# Tuning an antibody Fv against a LysR-type helix-turn-helix domain

This site posed a problem of mixed chemistry: arginines, glutamates and small polar residues lay interspersed with leucines and valines, so a binder had to bury nonpolar surface while giving charged and polar groups suitable partners. The target was an HTH lysR-type domain-containing protein from Alphaproteobacteria. All structures and binding effects here came from computation, and none was measured.

Target sequence: MLLMKRPIDWDDQRAFLAVLEEGSLSAAARRMGVAQPTMRARIEALERALDTTLFTRSVRGLVPTEQARALGDAARAMARASEAFVRSIGPAG

Starting Fv: VH: EVQLVQSGGGLVQPGRSLRLSCTASGFTFSDSAVSWVRQAPGKGLEWVGFIRNKEDKYTTEYAASVKGRFTISRDDSKSIAYLQMNSLKTEDTAVYYCTRGTFTNVYWGQGTLVTVSS VL: DVVMTQSPLSLPVTPGEPASISCRSSQSLLDSNGNILVDWYLQKPGQSPQLLIYLASERASGVPDRFSGSGSGTDFTLKISRVEAEDVGVYYCMQSRPNYQATFGPGTKVDIK

The predicted pose of the binder on its target:
């Protein structure tokens, strides 16, 4: 029997993708209509669940890691698949 | 589009002061840290210092060569960063750039020449 | 103080051939999470510098995949798999650790033979 990894919350993935695309926590918070501390908490929760660092601090400020880029690619792929699924079965009522 | 427009340079005598300005547009200035980098004529790049954004409480860091003489500040309501240069020395002669980092890039101002000469 | 050195300081190249630039730091630039805190910048003639690589190996937005970076705690390499005429300029490595004085290497001038 295989050990199951901790499930990843889709809302945390959406929050992460928003931060990555917007380039800051505050811009992502505005886009998603939530407070900035909420965005930070979601990113930190995702980092704990994945046991990895997604953003690190450099002299230029907060920058995404290789793991963040890879996770972003995966999150975009899931978003595209979700849209294709919805189109194939019609509009949700 | 993102723009960083610099002003305030010129010729000054040693011991004098000068303030450089970096006016930002095309992005939310308060979300960004601002760095200053200089380049003496015919020489390489030298980091001068930076000021962090509002989220990081506007803290500053400086290169040893300018610490105590230069002060970096910002006015988020006007989208302007400043470099106050006091007690200028001839070795401070350089083109000064302000910069803004995003996650995947760095934007640079056009550069402002400061010449410190008797 | 972290001292950054580069070799070679001058690199004549032929378009279409590979190029490699080395950078070395006087202290380890590895953070506690295993990230290597090195940036690479290119300054083309008459232009402001531009970011090429951050975290030793991550390409900045819009940077072609012919540019790649690698490194260890103190030794870093920028490679160009096939040099193009537009790659001419001065390449700088920079240590990018937070809360430290950032420092640039002396630069490597890349020019067409």
């Amino acid at each position: 029997m295989l050990l199951m990894k901790r499930p990843i919350d889709w809302d945390d993935q959406r929050a992460f993708l928003a931060v990555l695309e917007e380039g800051s926590l505050s811009a992502a918070a505005r886009r998603m209509g939530v407070a900035q501390p909420t965005m930070r908490a979601r990113i930190e929760a995702l980092e704990r669940a994945l046991d990895t660092t997604l953003f690190t601090r450099s002299v230029r400020g907060l920058v995404p890691t290789e793991q963040a880029r890879a996770l972003g690619d995966a999150a975009r792929a899931m978003a595209r698949a979700s849209e294709a699924f919805v189109r194939s079965i019609g509009p949700a009522g | 589009e993102v723009q960083l427009v610099q002003s305030g340079g010129g010729l000054v005598q040693p011991g004098r002061s000068l303030r450089l300005s970096c006016t930002a547009s095309g992005f939310t200035f308060s979300d960004s840290a601002v760095s200053w980098v200089r380049q003496a004529p015919g020489k390489g790049l030298e980091w001068v210092g930076f000021i962090r954004n509002k989220e990081d409480k506007y803290t500053t860091e400086y290169a040893a060569s300018v610490k105590g003489r230069f002060t970096i500040s910002r006015d988020d309501s006007k989208s302007i960063a400043y470099l106050q240069m006091n007690s200028l020395k001839t070795e401070d002669t350089a083109v000064y750039y302000c910069t803004r980092g995003t996650f995947t890039n760095v934007y640079w101002g056009q550069g402002t020449l400061v010449t410190v000469s008797s | 103080d972290v001292v950054m050195t580069q070799s070679p300081l001058s690199l004549p190249v032929t378009p279409g051939e590979p190029a490699s630039i080395s950078c070395r730091s006087s202290q380890s630039l590895l953070d506690s999470n295993g990230n290597i805190l090195v940036d690479w910048y290119l300054q083309k003639p008459g232009q402001s510098p531009q970011l090429l690589i951050y975290l030793a190996s991550e390409r900045a937005s819009g940077v072609p995949d012919r540019f790649s970076g690698s490194g260890s705690g103190t030794d870093f390499t920028l490679k160009i798999s096939r040099v193009e005429a537009e790659d001419v300029g001065v390449y700088y490595c920079m240590q990018s650790r937070p809360n430290y004085q950032a420092t640039f290497g002396p630069g490597t001038k890349v020019d067409i033979k």

Numbering runs sequentially along each chain, without an antibody numbering scheme. In the starting model, VH Asp31, Glu55 and Asp56 formed salt bridges with target Arg30, Arg40 and Arg57, respectively, and VL Asp39 paired with target Arg60. VH Phe103 lay against a largely hydrophobic patch, while VH Phe50 and VL Ala102 flanked target Val59. Each design was built on the best one so far, the current lead, and compared with it.

## 1. VL R97V

Predicted affinity following VL R97V decreased relative to the starting Fv. Arg97, in CDR-L3, had only grazed target Val59, yet with valine the complex could not be modelled reliably. So faint a contact did not explain the loss, although the arginine may have supported the loop's shape.

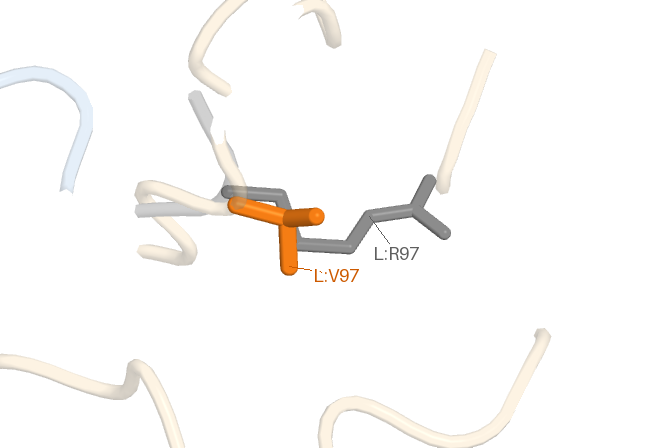
VL R97V on the earlier pose, with the old side chain gray and the new one orange; target residues, blue in these close-ups, were too distant to draw. Dashes in these pictures mark polar contacts in a single prediction; a bond that most other predictions lack is treated as absent in the text.

## 2. VH D56E and VL R97L

When VH D56E and VL R97L were introduced, the complex was predicted to be weaker. The first lengthened the CDR-H2 acid paired with target Arg57, and the second put another hydrophobic residue at VL 97. No dependable binding mode emerged, and either substitution could have been responsible.

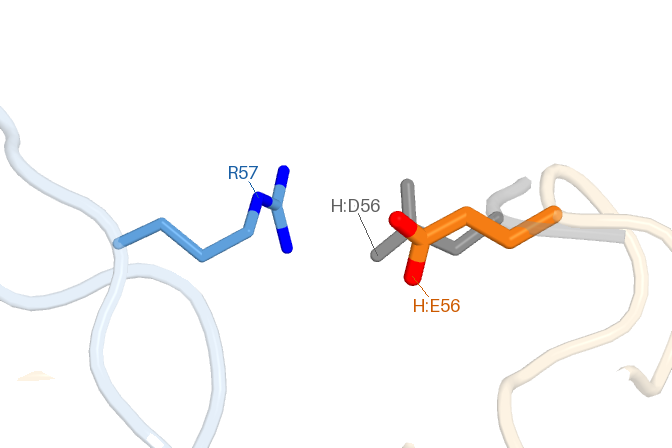
VH D56E overlaid on the earlier pose, beside target Arg57.

## 3. VH D56E

The computed outcome of VH D56E alone was a loss of target engagement, again without a trustworthy pose. Glutamate kept the charge but added a methylene, suggesting that the salt bridge to target Arg57, or the loop presenting it, depended on aspartate's shorter reach.

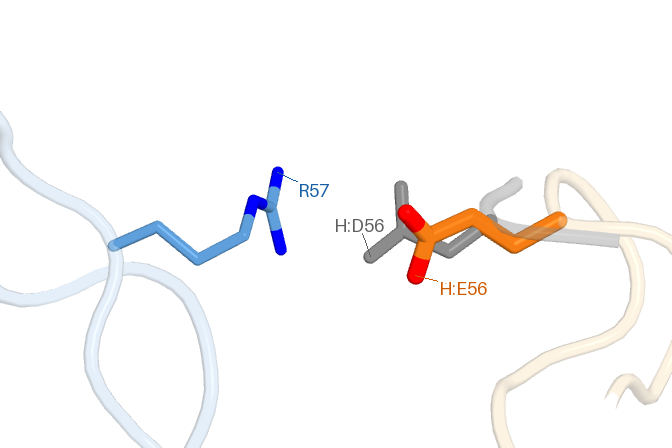
The single substitution VH D56E on the earlier pose, with target Arg57.

## 4. VL Y54S and S96K

Together, VL Y54S and S96K destabilized the modelled complex. Framework Tyr54 had rested against target Val63, and Ser96 in CDR-L3 had shared a backbone hydrogen bond with target Val59. The variant's placement was uncertain. Removing the ring may have cost packing, or lysine may have fitted poorly near target Arg60.

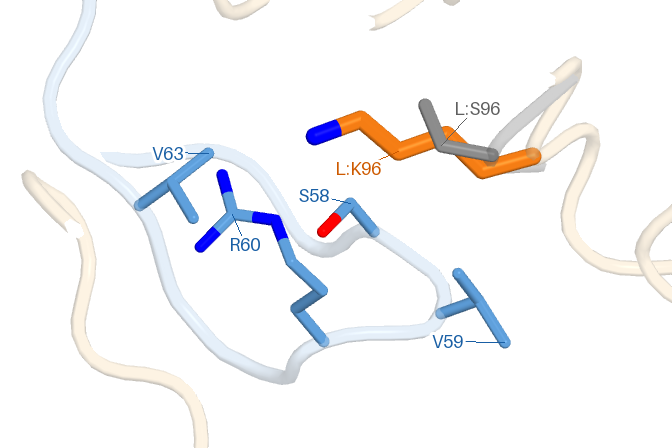
VL S96K on the earlier pose, with target Ser58, Val59, Arg60 and Val63.

## 5. VH D56T and VL A102K

VH D56T with VL A102K was expected to lower affinity, and the pair yielded no reliable pose. Threonine could not form the salt bridge to target Arg57, while lysine put a long, charged chain where a CDR-L3 methyl had met target Val59. Both were plausible liabilities.

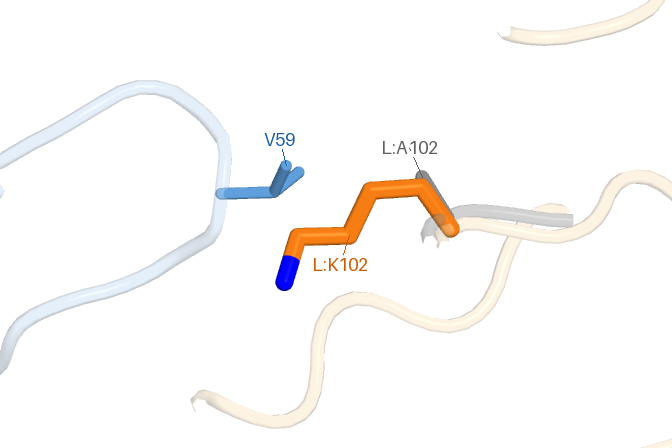
VL A102K superimposed on the earlier pose, next to target Val59.

## 6. VH F50Y and VL P98V

Following VH F50Y and VL P98V, predicted affinity fell. Phe50 in CDR-H2 had covered target Val59, and Pro98 in CDR-L3 had lain along target Arg57 and Ser58. An added hydroxyl or a less constrained loop might have disturbed that region, but the model was too uncertain to tell. The starting Fv remained the current lead.

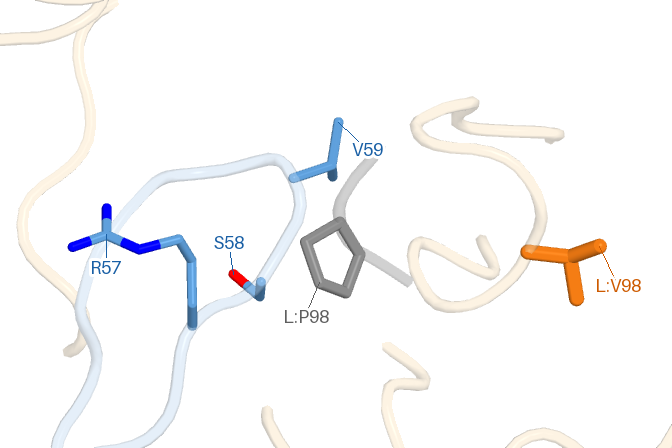
VL P98V on the earlier pose, with target Arg57, Ser58 and Val59.

## 7. VH S32F and F103W

With VH S32F and F103W introduced, the predicted complex was tighter, and this design became the current lead. In CDR-H3, Phe103 had contacted target Val19, Leu20, Gly23, Phe55, Leu62 and Pro64. Tryptophan kept Leu20 and Pro64, reached Val63 and Arg69, and hydrogen-bonded to the Leu20 backbone. An indole plausibly suited this patch because it offers both a broad nonpolar face and an NH donor. In CDR-H1, Ser32 had lacked a steady partner, whereas Phe32 brushed target Glu22, Ser24 and Ala27.

The pose also shifted. VH Thr28 met target Arg30 and VH Asp31 settled against target Ser26, while VL Asp31 lost its hydrogen bond to target Thr56. Neither substitution could be credited alone.

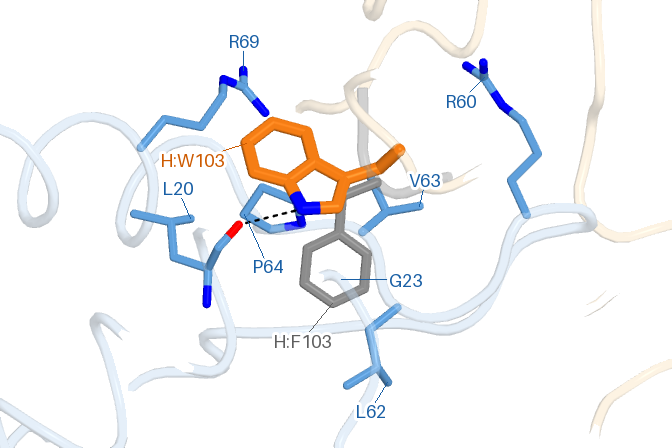
VH F103W among target Leu20, Gly23, Arg60, Leu62, Val63, Pro64 and Arg69.

## 8. VH E55D

The predicted outcome of VH E55D was an improvement, and it was carried forward. In the shifted pose, Glu55 in CDR-H2 already hydrogen-bonded to target Ser26 and the backbone of Leu25 and Ser26. Aspartate kept those bonds and added a hydrogen bond to target Gln36 and a backbone-mediated one with Arg40. Elsewhere, VH Trp47 came against target Val59.

The shorter carboxylate probably fitted better at the start of this target helix, where exposed backbone NH groups tend to welcome a negative charge.

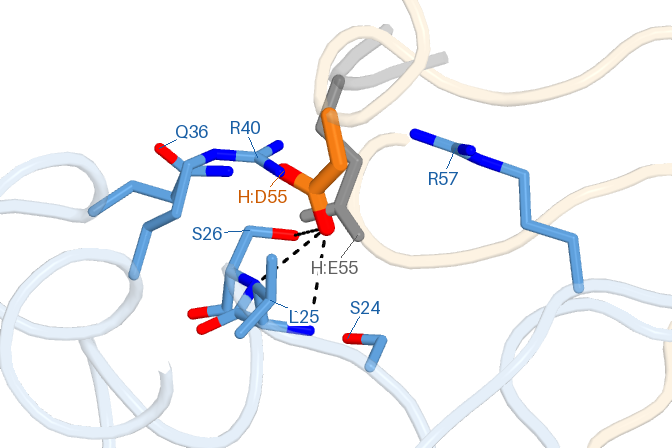
VH E55D with target Ser24, Leu25, Ser26, Gln36, Arg40 and Arg57.

## 9. VH S35T and VL N33D

Combining VH S35T and VL N33D destabilized the predicted complex. VH 35 in CDR-H1 still only skimmed target Val59, and VL 33 in CDR-L1 still sat against target Thr65. The contacts left the loss unexplained, though a new negative charge near target Glu66 might have contributed.

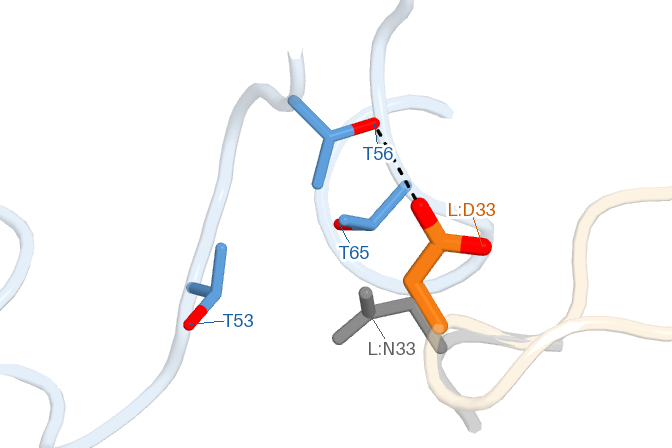
VL N33D near target Thr53, Thr56 and Thr65.

## 10. VH T102R

VH T102R was expected to reduce affinity. Thr102 in CDR-H3 had nestled against target Gly23, its backbone hydrogen-bonding to target Arg60. Arginine made only glancing contact with these and with target Glu21 and Glu22, forming no salt bridge. Its bulk may have displaced CDR-H1, since VH Thr28, Asp31 and Phe32 lost interactions with target Arg30, Ser26 and Ser24, respectively.

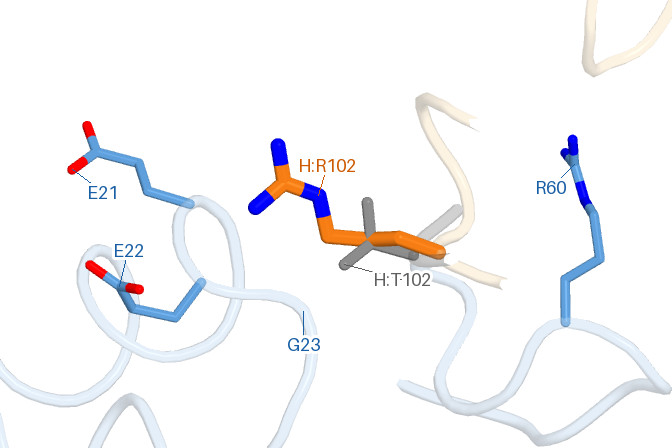
VH T102R beside target Glu21, Glu22, Gly23 and Arg60.

## 11. VH F50E and D56P

Predicted affinity following VH F50E and D56P dropped sharply against the current lead, and no credible pose remained. Glutamate replaced the ring covering target Val59 with a charge that would be costly to bury. Proline removed the acid paired with target Arg57 and constrained the backbone. Their separate costs were unknown.

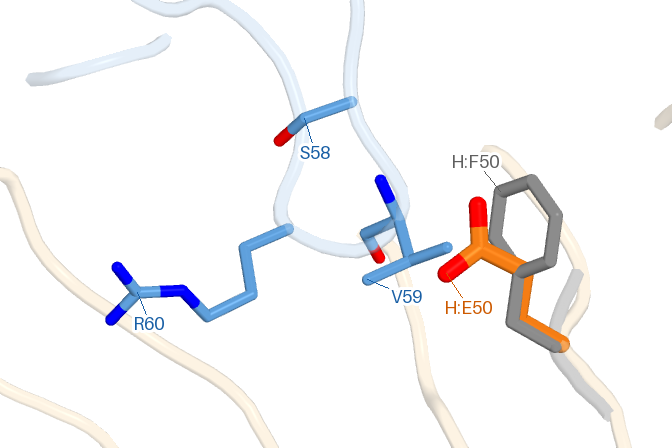
VH F50E on the earlier pose, with target Ser58, Val59 and Arg60.

## 12. VH D55T and T102D

When VH D55T and T102D were introduced, the modelled complex was much weaker. Thr55 held on to target Gln36 but lost Leu25, Ser26 and Arg40, as might be expected without a carboxylate to cap the helix. Asp102 kept the backbone bond to target Arg60 but lost the Gly23 contact.

The pose moved, separating VH Trp47 from target Val59 and VH Thr28 from target Arg30. New contacts from VH Trp103 and VL Asp31 apparently did not compensate, and the damage could not be assigned to one substitution.

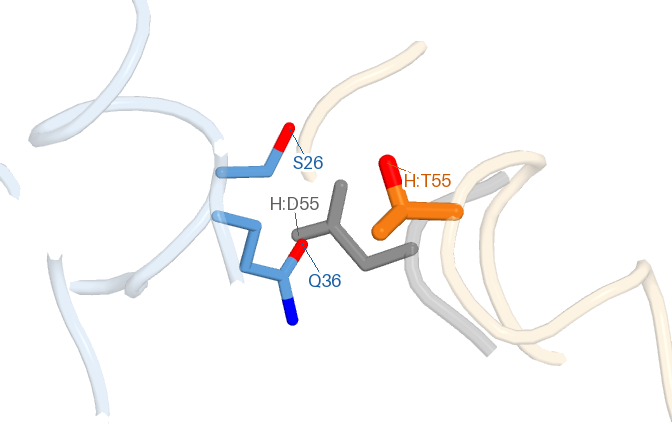
VH D55T with target Ser26 and Gln36, the old binder overlaid on the new pose.

## 13. VH G101M and VL N99G

The computed result of VH G101M with VL N99G was better engagement, making this the current lead. Gly101 in CDR-H3 had scarcely reached target Arg60, whereas methionine lay against both Val59 and Arg60, probably filling vacant space with its flexible, nonpolar chain. VH Trp103 gained a main-chain hydrogen bond with target Arg60, while VH Thr102 left target Gly23.

VL 99 had no steady target contact before or after. Methionine offered the more visible explanation, but glycine could have helped by relaxing CDR-L3.

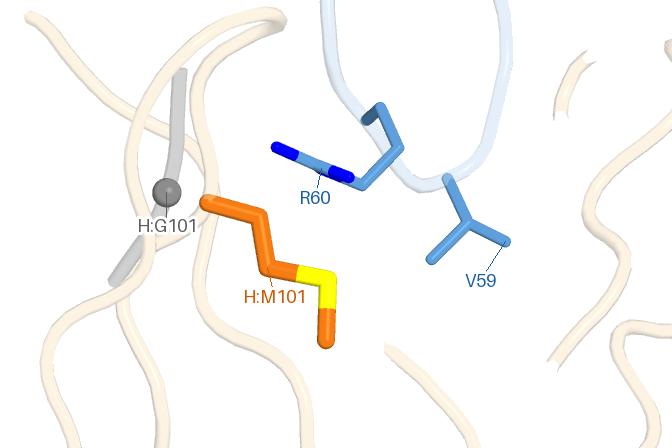
VH G101M alongside target Val59 and Arg60.

## 14. VH T102R and T104Y

Pairing VH T102R with T104Y destabilized the modelled complex. This time Arg102 kept the backbone bond to target Arg60, contacted Glu22 and Gly23, and hydrogen-bonded to Ser24 and the Glu22 backbone. Thr104 had grazed target Arg60, and tyrosine added only faint contact with Glu21 and Glu22.

Meanwhile, VH Trp103 lost its hold on target Leu20, and VH Phe32 lost target Ser24. As with T102R alone, added bulk seemed to disturb the neighbors.

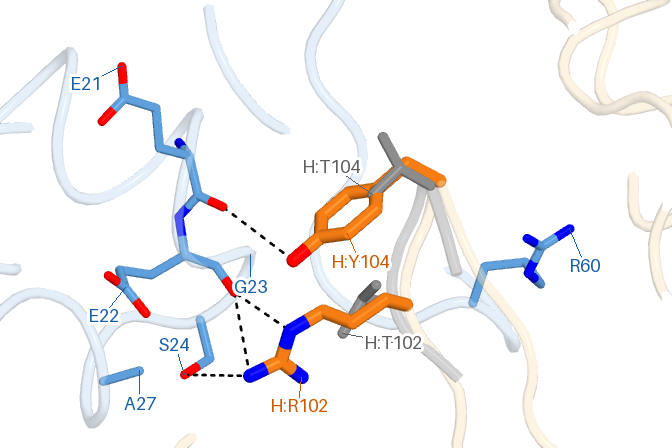
VH T102R and T104Y with target Glu21, Glu22, Gly23, Ser24, Ala27 and Arg60.

## 15. VH T104Y and N105D

VH T104Y with N105D was expected to leave affinity about the same, so the current lead was kept. Tyr104 now rested on target Glu21 and hydrogen-bonded to its backbone, and VL Pro98 gained contact with target Ser58. Asp105, like the asparagine before it, stayed on the fringe of target Arg60 without forming a salt bridge. The added contacts brought no clear net benefit.

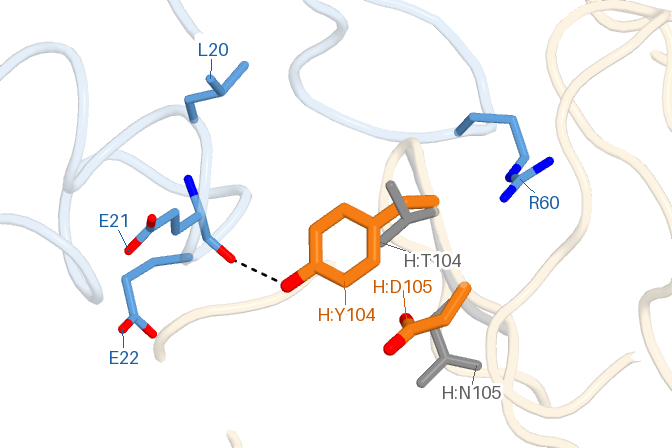
VH T104Y and N105D near target Leu20, Glu21, Glu22 and Arg60.

## What the predictions favored

Design 13 was the best overall, carrying VH S32F, E55D, G101M and F103W plus VL N99G. Its interface was modelled with confidence, and its predicted binding was far better than at the start.

Final Fv: VH: EVQLVQSGGGLVQPGRSLRLSCTASGFTFSDFAVSWVRQAPGKGLEWVGFIRNKDDKYTTEYAASVKGRFTISRDDSKSIAYLQMNSLKTEDTAVYYCTRMTWTNVYWGQGTLVTVSS VL: DVVMTQSPLSLPVTPGEPASISCRSSQSLLDSNGNILVDWYLQKPGQSPQLLIYLASERASGVPDRFSGSGSGTDFTLKISRVEAEDVGVYYCMQSRPGYQATFGPGTKVDIK

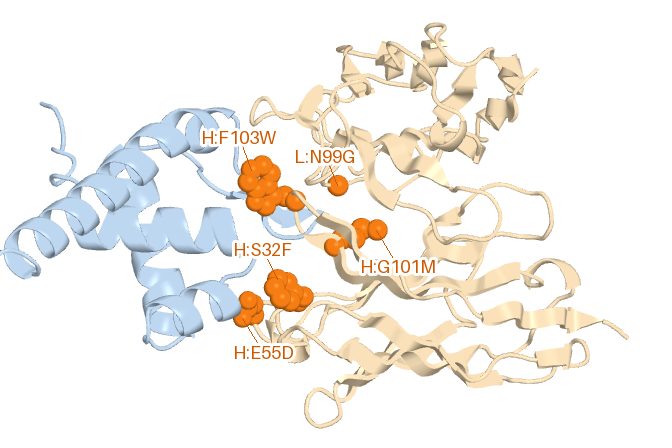
The final complex, with the target pale blue, the binder pale orange and side chains differing from the start as orange spheres.

The predictions favored short acids in CDR-H2: VH Asp55 against target Leu25, Ser26 and Gln36, and VH Asp56 against target Arg57. VH Asp31 and VL Asp39 retained their salt bridges to target Arg30 and Arg60. Around target Val59, the preferred surface was nonpolar, built from VH Trp47, Phe50 and Met101 and VL Ala102. A large aromatic with a hydrogen-bond donor at VH 103 suited target Leu20 and Pro64, accompanied by VH Phe32 against target Ser24 and a compact threonine at VH 102.

The predictions argued against lengthening either CDR-H2 acid, placing arginine at VH 102, or substituting valine for VL Arg97. With less certainty, because the substitutions came in pairs, they also disfavored removing those acids or introducing charge beside target Val59.